Mutating an antibody Fv against a bacterial DUF35 domain-containing protein

Target sequence: MTTQTALREDTFRETPDGFTLLASRCHHCGHVSFPPATLCVACRAEALKPIDLGGRAELLCSTTVHMPSEHFAAGYTVGYVTMPGGQRIFTPLAPADDTPLTPGMPLKLEIAAMWQDDGTDIVAHRFVPDPA

Starting Fv: VH: DVQLQESGPSLVKPSQTLSLTCSVTGDSSTDGKWSWIRKFPGNRLEYMGYVYDDGFAIYNPSLKSRISITRDTSKNQYYLDLNSVTTEDTATYYCANMYYGYWGQGTLVTVSA VL: DIVLTQSPATLSVTPGNSVSLSCRASQSISFELHWYQQKSHESPRLLIKYAFLLASGIPSRFSGSGSGTDFTLSINSVETEDFGMYFCQQSHSPPYTFGGGTKLEIK

This is the structural model for those sequences.
């Protein structure tokens, strides 16, 4: 069994119903910060409280990244999704071979191993098609 | 799959509080902006405000001194209280979740002496 | 408050023809413009979200475009079931607001 650690701590957690993204809501102005924050970027109040964003989203737009990075060859997919509270989240996407990404499609949160460092899996969030 | 239904009085006297309930059935795991919207005679729509599952609410400033929107997730209901009504508050009131486009059927509330 | 101005107020069309409905915002609202249809004695029905995304279950003859301040709802080959009121709604800045509506009626 490979040891796992999150790429960004405090961005997701497991619940009995599956994984959820974590965020903060400012109780002064209503702004939602993802990842969670202690200072509201919209109104600068320190009135943020934790919330769960859930694991359901819809695709707004996507693109293929043609510049390779340290851990990924060129040709991986990223994009924006919308979530039920009105949040717009920039995130990795993993299209399925038989389910191409189209704007407006339902997506679900997945926590996946992205690469390995010294025998430890680095896990992070992504969104994948959620067939109805 | 998700259904919303307004309930409450159809006639309210001026200066009283209008209280409405929205009952949500079906997929109760959906969060979002649990909204109240009203349609005046003459087809003008007004977004009154909304509440999240955690109880945080945002109100239209034109109503802020008179309005309260609250959420009870255990009953899967949310509520509108509008204080000190006048005849100008006569409208069809809708509850809605705007992210998914779910709307109740609407309830006409008449404010009359 | 952000004012949404819809034009025309009334649009008469023969079924089978195509139409475009306009919504203009008093300030930029990016893509945060949504379109609703409301028929007599019915609740509003979401057609388009975020200016261009077709809502679930909505026929492909409906489409949306625009950004910033100028937005358009297009209906290709209008069908008899499409007659009714159409409203735009912005979710860019509270308080959220609706346009005054366009009535689509049979010519």
């Amino acid at each position: 069994m490979t040891t796992q650690t999150a790429l960004r701590e405090d961005t997701f957690r497991e619940t009995p119903d599956g994984f959820t993204l974590l965020a903060s809501r400012c109780h002064h102005c209503g702004h939602v910060s993802f990842p969670p924050a202690t200072l509201c970027v919209a109104c600068r109040a320190e009135a943020l409280k934790p919330i769960d964003l859930g694991g359901r989203a819809e695709l707004l737009c996507s693109t293929t990244v043609h510049m390779p990075s340290e851990h990924f060859a060129a040709g991986y997919t990223v994009g924006y999704v919308t979530m039920p509270g009105g949040q717009r989240i920039f995130t990795p996407l993993a299209p399925a071979d038989d389910t191409p990404l189209t704007p407006g499609m339902p997506l679900k949160l997945e926590i996946a191993a992205m690469w390995q460092d010294d025998g430890t899996d680095i896990v992070a969030h992504r969104f994948v098609p959620d067939p109805a | 799959d998700v259904q919303l239904q307004e309930s409450g009085p159809s006639l309210v006297k001026p200066s009283q509080t209008l209280s409405l309930t929205c009952s949500v059935t079906g997929d109760s795991s959906t969060d979002g902006k649990w909204s109240w919207i009203r349609k005046f005679p003459g087809n003008r729509l007004e977004y009154m405000g909304y509440v999240y599952d955690d109880g945080f609410a945002i109100y239209n400033p034109s109503l802020k001194s008179r309005i309260s929107i609250t959420r009870d997730t255990s009953k899967n209901q949310y509520y509108l209280d509008l204080n000190s009504v006048t005849t100008e508050d006569t409208a069809t009131y809708y509850c809605a979740n705007m992210y998914y486009g779910y709307w109740g059927q609407g309830t006409l509330v008449t404010v009359s002496a | 408050d952000i004012v949404l101005t819809q034009s025309p107020a009334t649009l008469s069309v023969t079924p089978g023809n195509s139409v475009s409905l306009s919504c203009r915002a008093s300030q930029s609202i990016s893509f945060e413009l949504h379109w609703y249809q409301q028929k007599s004695h019915e609740s509003p029905r979401l057609l388009i979200k975020y200016a261009f995304l077709l809502a679930s279950g909505i026929p492909s003859r409906f489409s949306g475009s625009g950004s910033g301040t100028d937005f358009t709802l297009s209906i290709n080959s209008v069908e008899t079931e499409d007659f009714g009121m159409y409203f735009c709604q912005q979710s860019h800045s509270p308080p959220y607001t609706f346009g005054g509506g366009t009535k689509l009626e049979i010519k």

The site is a set of target strands and their adjoining loops. The heavy chain covers R25 to G30 and the stretch around T82 to G85, while the light chain lies over L60, P103 and G104 and forms salt bridges with E58 and R88. Binder residues are marked heavy-chain or light-chain, and unmarked residues belong to the target. Numbering runs sequentially along each chain, not by an antibody scheme. All structures and effects on binding described here are computed predictions, not laboratory measurements.

The first step makes light-chain S30E, in CDR-L1, and predicted affinity rises. The serine has no lasting contact with the target, whereas the longer, negatively charged glutamate forms a salt bridge with R88. That arginine already pairs with light-chain E32, so a second carboxylate beside it plausibly explains the gain. Elsewhere, heavy-chain K33 picks up a hydrogen bond to the G85 backbone and heavy-chain I58 comes against G30. This design becomes the running best.

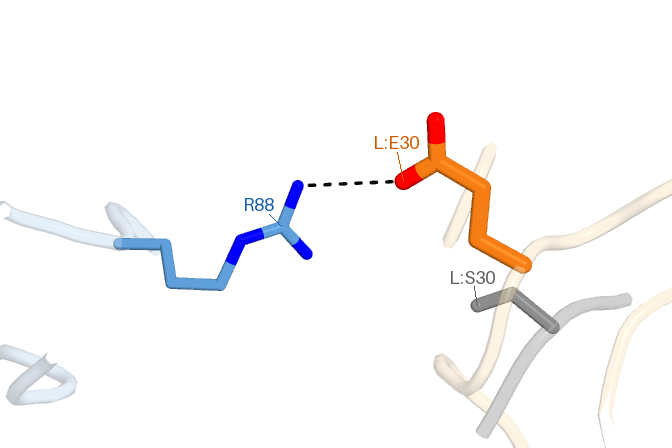
Light-chain S30E beside R88, with the old side chain in gray, the new one in orange and the target in blue. Dashes in these pictures mark polar contacts in a single prediction; the text follows the consensus of the predictions, so the two can differ.

Heavy-chain F56Y and Y99N together give a far poorer predicted binder. In CDR-H2, the new tyrosine keeps the phenylalanine's contacts with R25, H27 and G30 and adds a hydrogen bond to the G30 backbone. In CDR-H3, the old tyrosine lies across E58, T82, M83 and P84, hydrogen bonding to the first two, while the asparagine reaches only P84. The recently gained contacts of heavy-chain K33 and I58 also go. Losing the CDR-H3 ring looks the likelier cause, though this step cannot separate the mutations. Neither is kept.

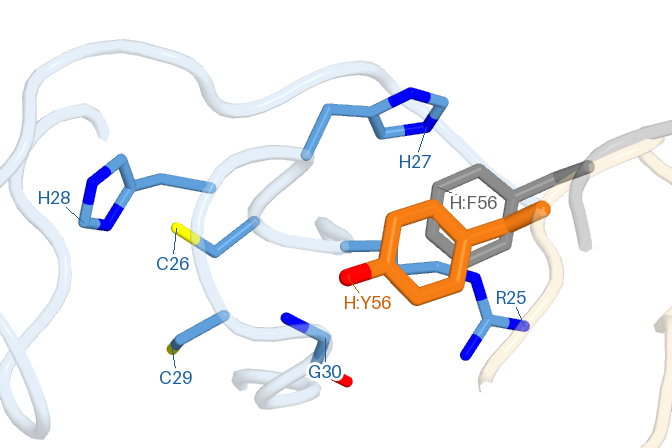
Heavy-chain F56Y with the target segment from R25 to G30.

With light-chain E32D, predicted binding is about the same. Aspartate is one methylene shorter than glutamate but still makes the salt bridge to R88, suggesting that either length of acid serves here. The running best keeps its glutamate.

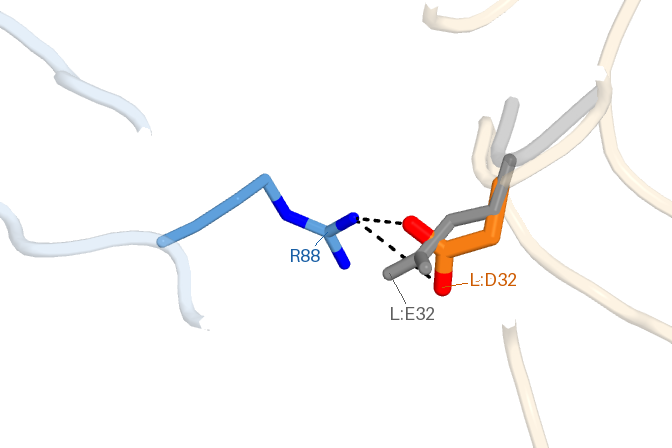
Light-chain E32D next to R88.

Heavy-chain D31Y and I58L come next and are predicted to boost binding. In CDR-H1, the aspartate rests on P84, while the tyrosine lies along the strand at D52, L53 and G54. A ring offers more surface to bury and avoids placing a second acid near D52. In CDR-H2, the leucine touches C29 where the isoleucine touched G30, and heavy-chain Y52 slips off R25. The gain belongs to the pair, and both mutations enter the running best.

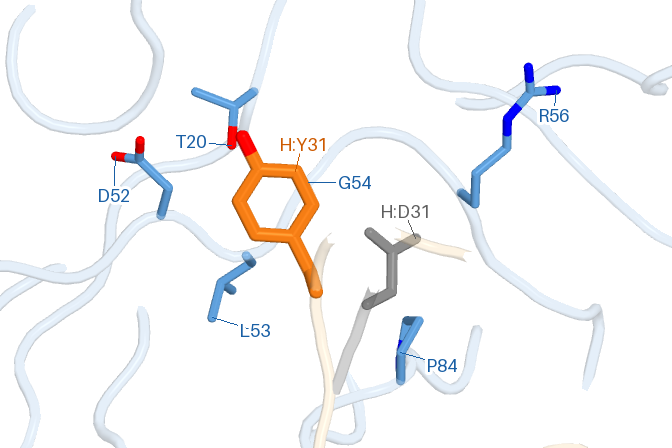
Heavy-chain D31Y among target residues including D52, L53, G54 and P84.

Combining heavy-chain K33F with light-chain L53R makes the Fv much less likely to bind, by the model. The phenylalanine still touches G85 but cannot donate the lysine's hydrogen bond to its backbone. In CDR-L2, the arginine exchanges the leucine's contact with P103 for L60, G104 and a salt bridge to E58. Heavy-chain L58 also leaves C29. The lost hydrogen bond may matter, as may a second positive charge at an acid already paired with light-chain K49, but neither is tested alone. Both mutations are dropped.

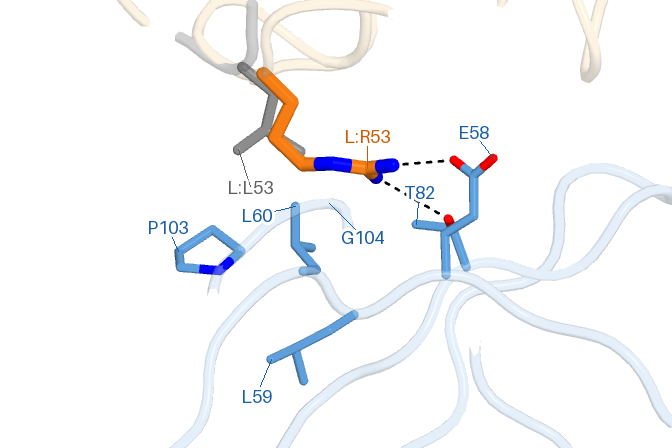
Light-chain L53R with E58, L60, P103, G104 and nearby target residues.

Predicted affinity falls with heavy-chain F56L. The leucine stays against R25 and H27 and gains a backbone hydrogen bond with R25, but it no longer reaches G30. New hydrogen bonds from heavy-chain S29 to R56 and heavy-chain Y50 to R25 do not make up the difference. A flat ring probably fits the arginine and histidine better than a branched chain, and the phenylalanine stays.

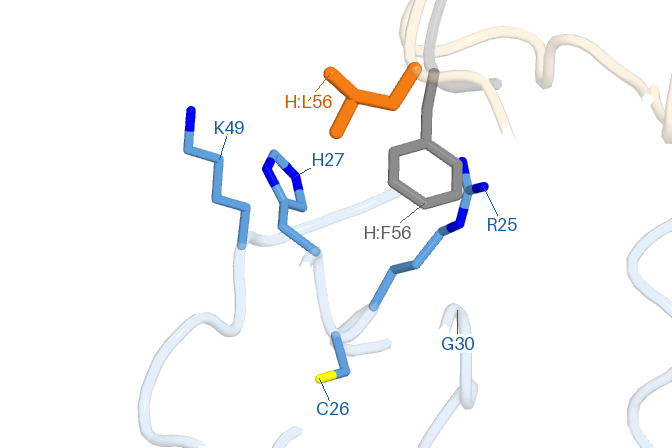
Heavy-chain F56L near R25, C26, H27, G30 and K49 of the target.

The next step pairs heavy-chain Y52V with F56P and is predicted to diminish binding sharply. In the running best, the tyrosine hydrogen bonds to the D52 backbone and the phenylalanine covers R25, H27 and G30. The mutant cannot be placed reliably on the target, so there are no new contacts to read. Removing two rings while constraining the backbone with proline may disrupt CDR-H2. The pair is discarded.

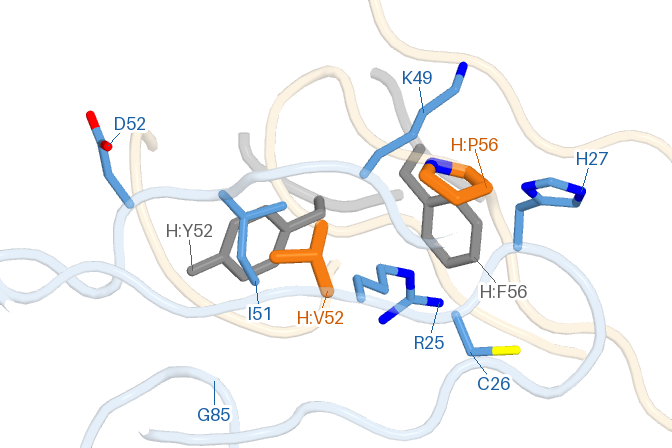
Heavy-chain Y52V and F56P, with target residues including R25, H27, D52 and G85.

Heavy-chain Y99M, made alone, yields a poorer predicted binder. Methionine touches only G86, giving up the tyrosine's packing against E58, T82, M83 and P84 along with its hydrogen bonds. A flexible hydrophobic chain apparently cannot replace the ring and hydroxyl, so the running best is unchanged.

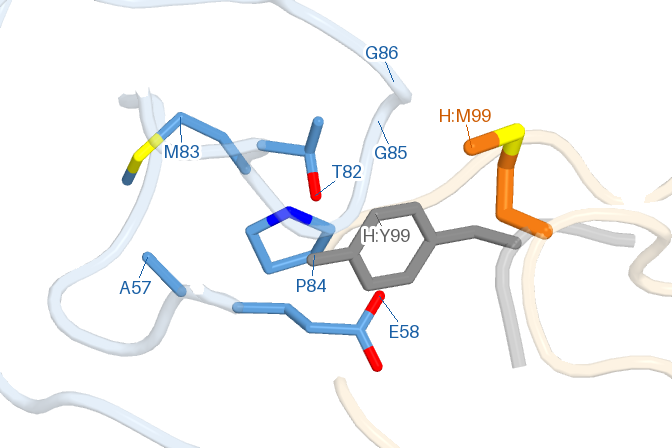
Heavy-chain Y99M with A57, E58 and the stretch from T82 to G86.

At a framework position, light-chain K49Y makes predicted affinity fall steeply. The lysine's salt bridge with E58 becomes a hydrogen bond from an uncharged tyrosine. Across the interface, heavy-chain Y31 loses D52 and L53 and touches P84 instead. The charge pair seems important, although the bulkier ring may also shift how the Fv sits. The lysine is retained.

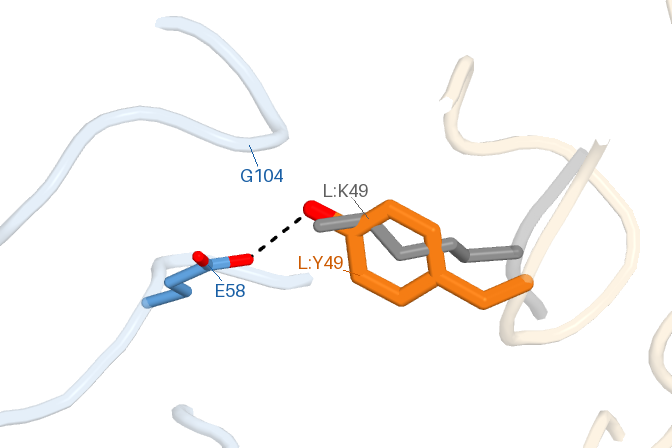
Light-chain K49Y beside E58 and G104.

With heavy-chain Y99S, the design is less likely to bind, by the model. Like the earlier asparagine, serine touches P84 and hydrogen bonds to its backbone but leaves E58, T82 and M83. Heavy-chain L58 and light-chain F52 also lose their contacts with C29 and L60, respectively. Neither small polar residues nor methionine reproduce the tyrosine's combination of broad packing and hydrogen bonding, which is probably why it is preferred. It stays in place.

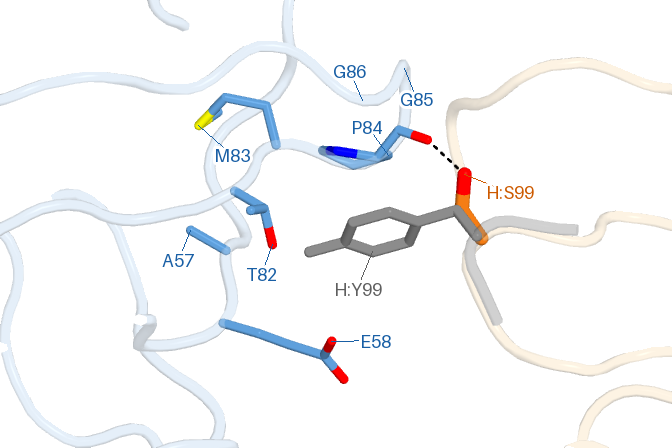
Heavy-chain Y99S shown against A57, E58 and T82 through G86.

Heavy-chain T30K arrives with light-chain E32D and S93V, and the result is a better predicted binder. The threonine has no stable partner, while the lysine reaches from CDR-H1 to form a salt bridge with D17. The aspartate maintains the bridge to R88, and in CDR-L3 neither serine nor valine engages the target consistently. Heavy-chain Y31 adds P84 and heavy-chain Y52 regains R25, though heavy-chain Y99 loses its hydrogen bond to the E58 backbone. Since light-chain E32D was neutral earlier, the new salt bridge is an attractive explanation, but it is not isolated. All three mutations pass into the running best.

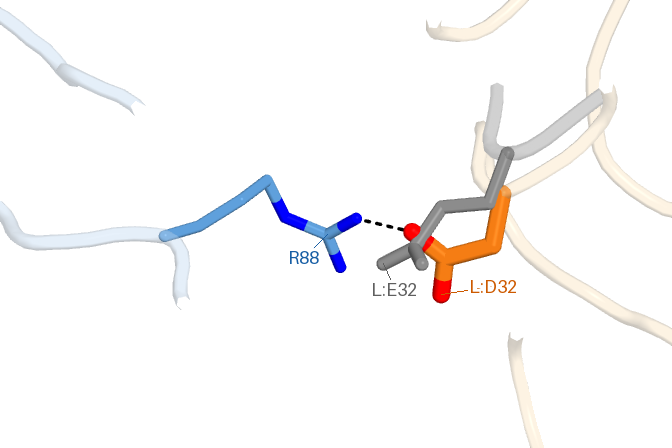
Light-chain E32D and the target's R88.

Light-chain Y50F leaves predicted affinity essentially level. Either ring at this CDR-L2 position sits on L60 and T82, so the hydroxyl appears to contribute little. The mutation is not carried forward.

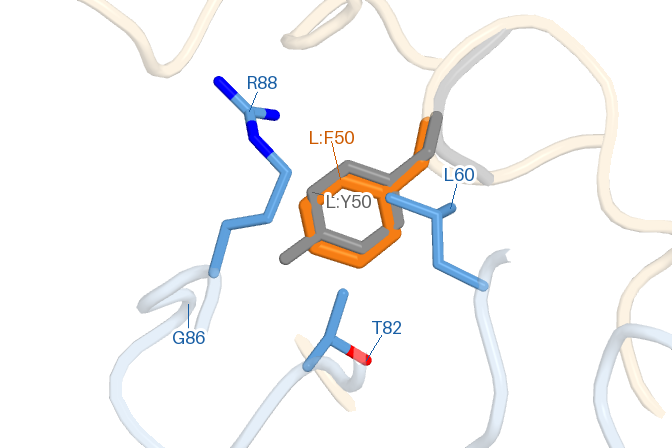
Light-chain Y50F with L60, T82, G86 and R88.

When light-chain Y50F is joined by light-chain P94H, the Fv is about as likely to bind as the running best, by the model. The phenylalanine holds L60 and T82 and adds G86, while histidine, like the proline it replaces in CDR-L3, only grazes C29. Such a marginal contact may explain why that swap is tolerated. Neither is adopted.

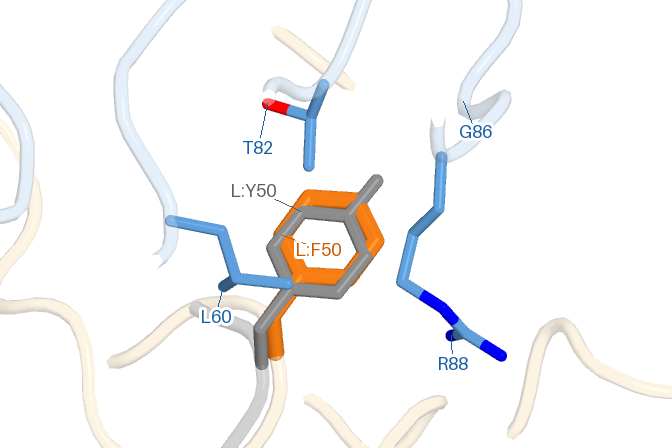
Light-chain Y50F in the double mutant, near L60, T82, G86 and R88.

Heavy-chain Y31F and Y52N, together with light-chain L53F, are predicted to diminish binding greatly. Heavy-chain F31 keeps P84 but leaves the D52 to G54 strand for R56, and the asparagine only brushes R25, where the tyrosine packed. Light-chain F53 keeps L60 but trades P103 and G104 for C61. The salt bridges from heavy-chain K30 to D17 and light-chain K49 to E58 both break. This looks like a shift of the whole Fv that cannot be assigned to one mutation, and the running best stands.

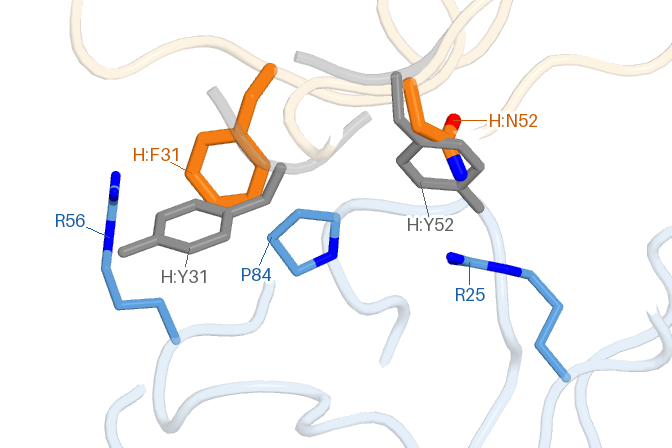
Heavy-chain Y31F and Y52N near R25, R56 and P84, with the old binder overlaid on the new pose.

Predicted affinity hardly moves with heavy-chain Y52E plus light-chain F31M and Y50F. The glutamate lies against R25 as the tyrosine did and adds a salt bridge, perhaps compensating for the lost ring. The methionine skims R88, replacing a phenylalanine with no persistent contact, and light-chain F50 covers L60, T82 and now G86. These mutations are left out.

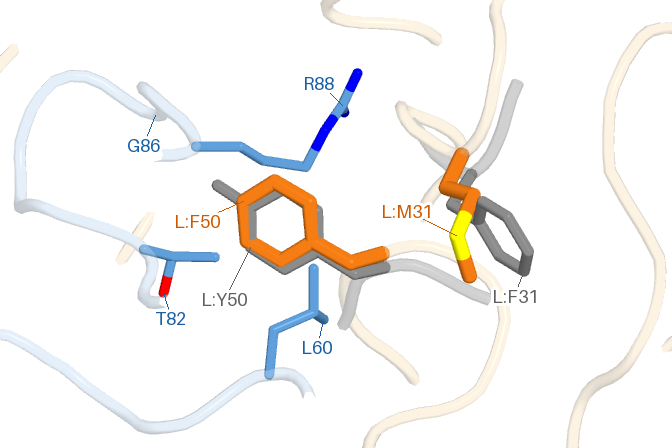
Light-chain Y50F and F31M with L60, T82, G86 and R88.

The best design overall carries heavy-chain T30K, D31Y and I58L and light-chain S30E, E32D and S93V. It is a far better predicted binder than the starting Fv, and its interface is modelled with confidence.

Final Fv: VH: DVQLQESGPSLVKPSQTLSLTCSVTGDSSKYGKWSWIRKFPGNRLEYMGYVYDDGFALYNPSLKSRISITRDTSKNQYYLDLNSVTTEDTATYYCANMYYGYWGQGTLVTVSA VL: DIVLTQSPATLSVTPGNSVSLSCRASQSIEFDLHWYQQKSHESPRLLIKYAFLLASGIPSRFSGSGSGTDFTLSINSVETEDFGMYFCQQSHVPPYTFGGGTKLEIK

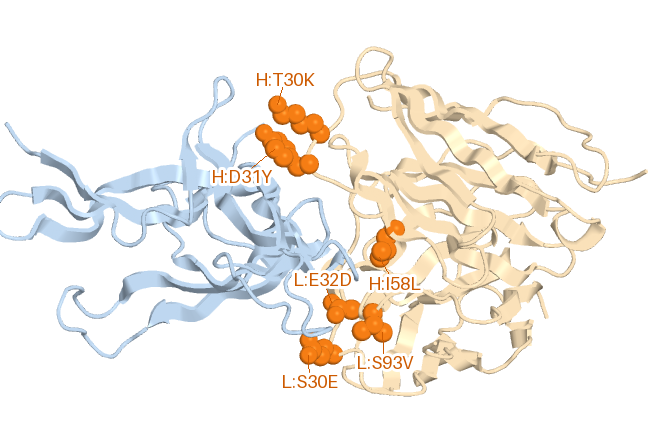
The final complex, with the target in pale blue, the binder in pale orange and the side chains that differ from the start as orange spheres.

Against this target, the predictions favor aromatic packing flanked by complementary charges. The clearest preferences are heavy-chain Y99 across E58 and T82 to P84, heavy-chain F56 against R25, H27 and G30, and light-chain K49 paired with E58. They also favor acids at light-chain 30 and 32 around R88, with either length acceptable at 32. Heavy-chain Y31 on the D52 to G54 strand, heavy-chain K30 by D17 and heavy-chain L58 on C29 belong to favorable combinations, although their separate contributions are unknown. Heavy-chain D54 supplies an acid for R25, and light-chain Y50, F52 and L53 give L60 a hydrophobic cover, with phenylalanine doing equally well at light-chain 50.

The predictions argue against replacing the rings at heavy-chain 56 and 99 with smaller or nonaromatic side chains, or exchanging light-chain K49 for a bulky neutral residue. Changes at heavy-chain K33 and light-chain L53 deserve caution, having appeared only in combinations that fare much worse. An added hydrogen bond or salt bridge does not by itself promise better predicted binding, particularly when established contacts are lost along the way.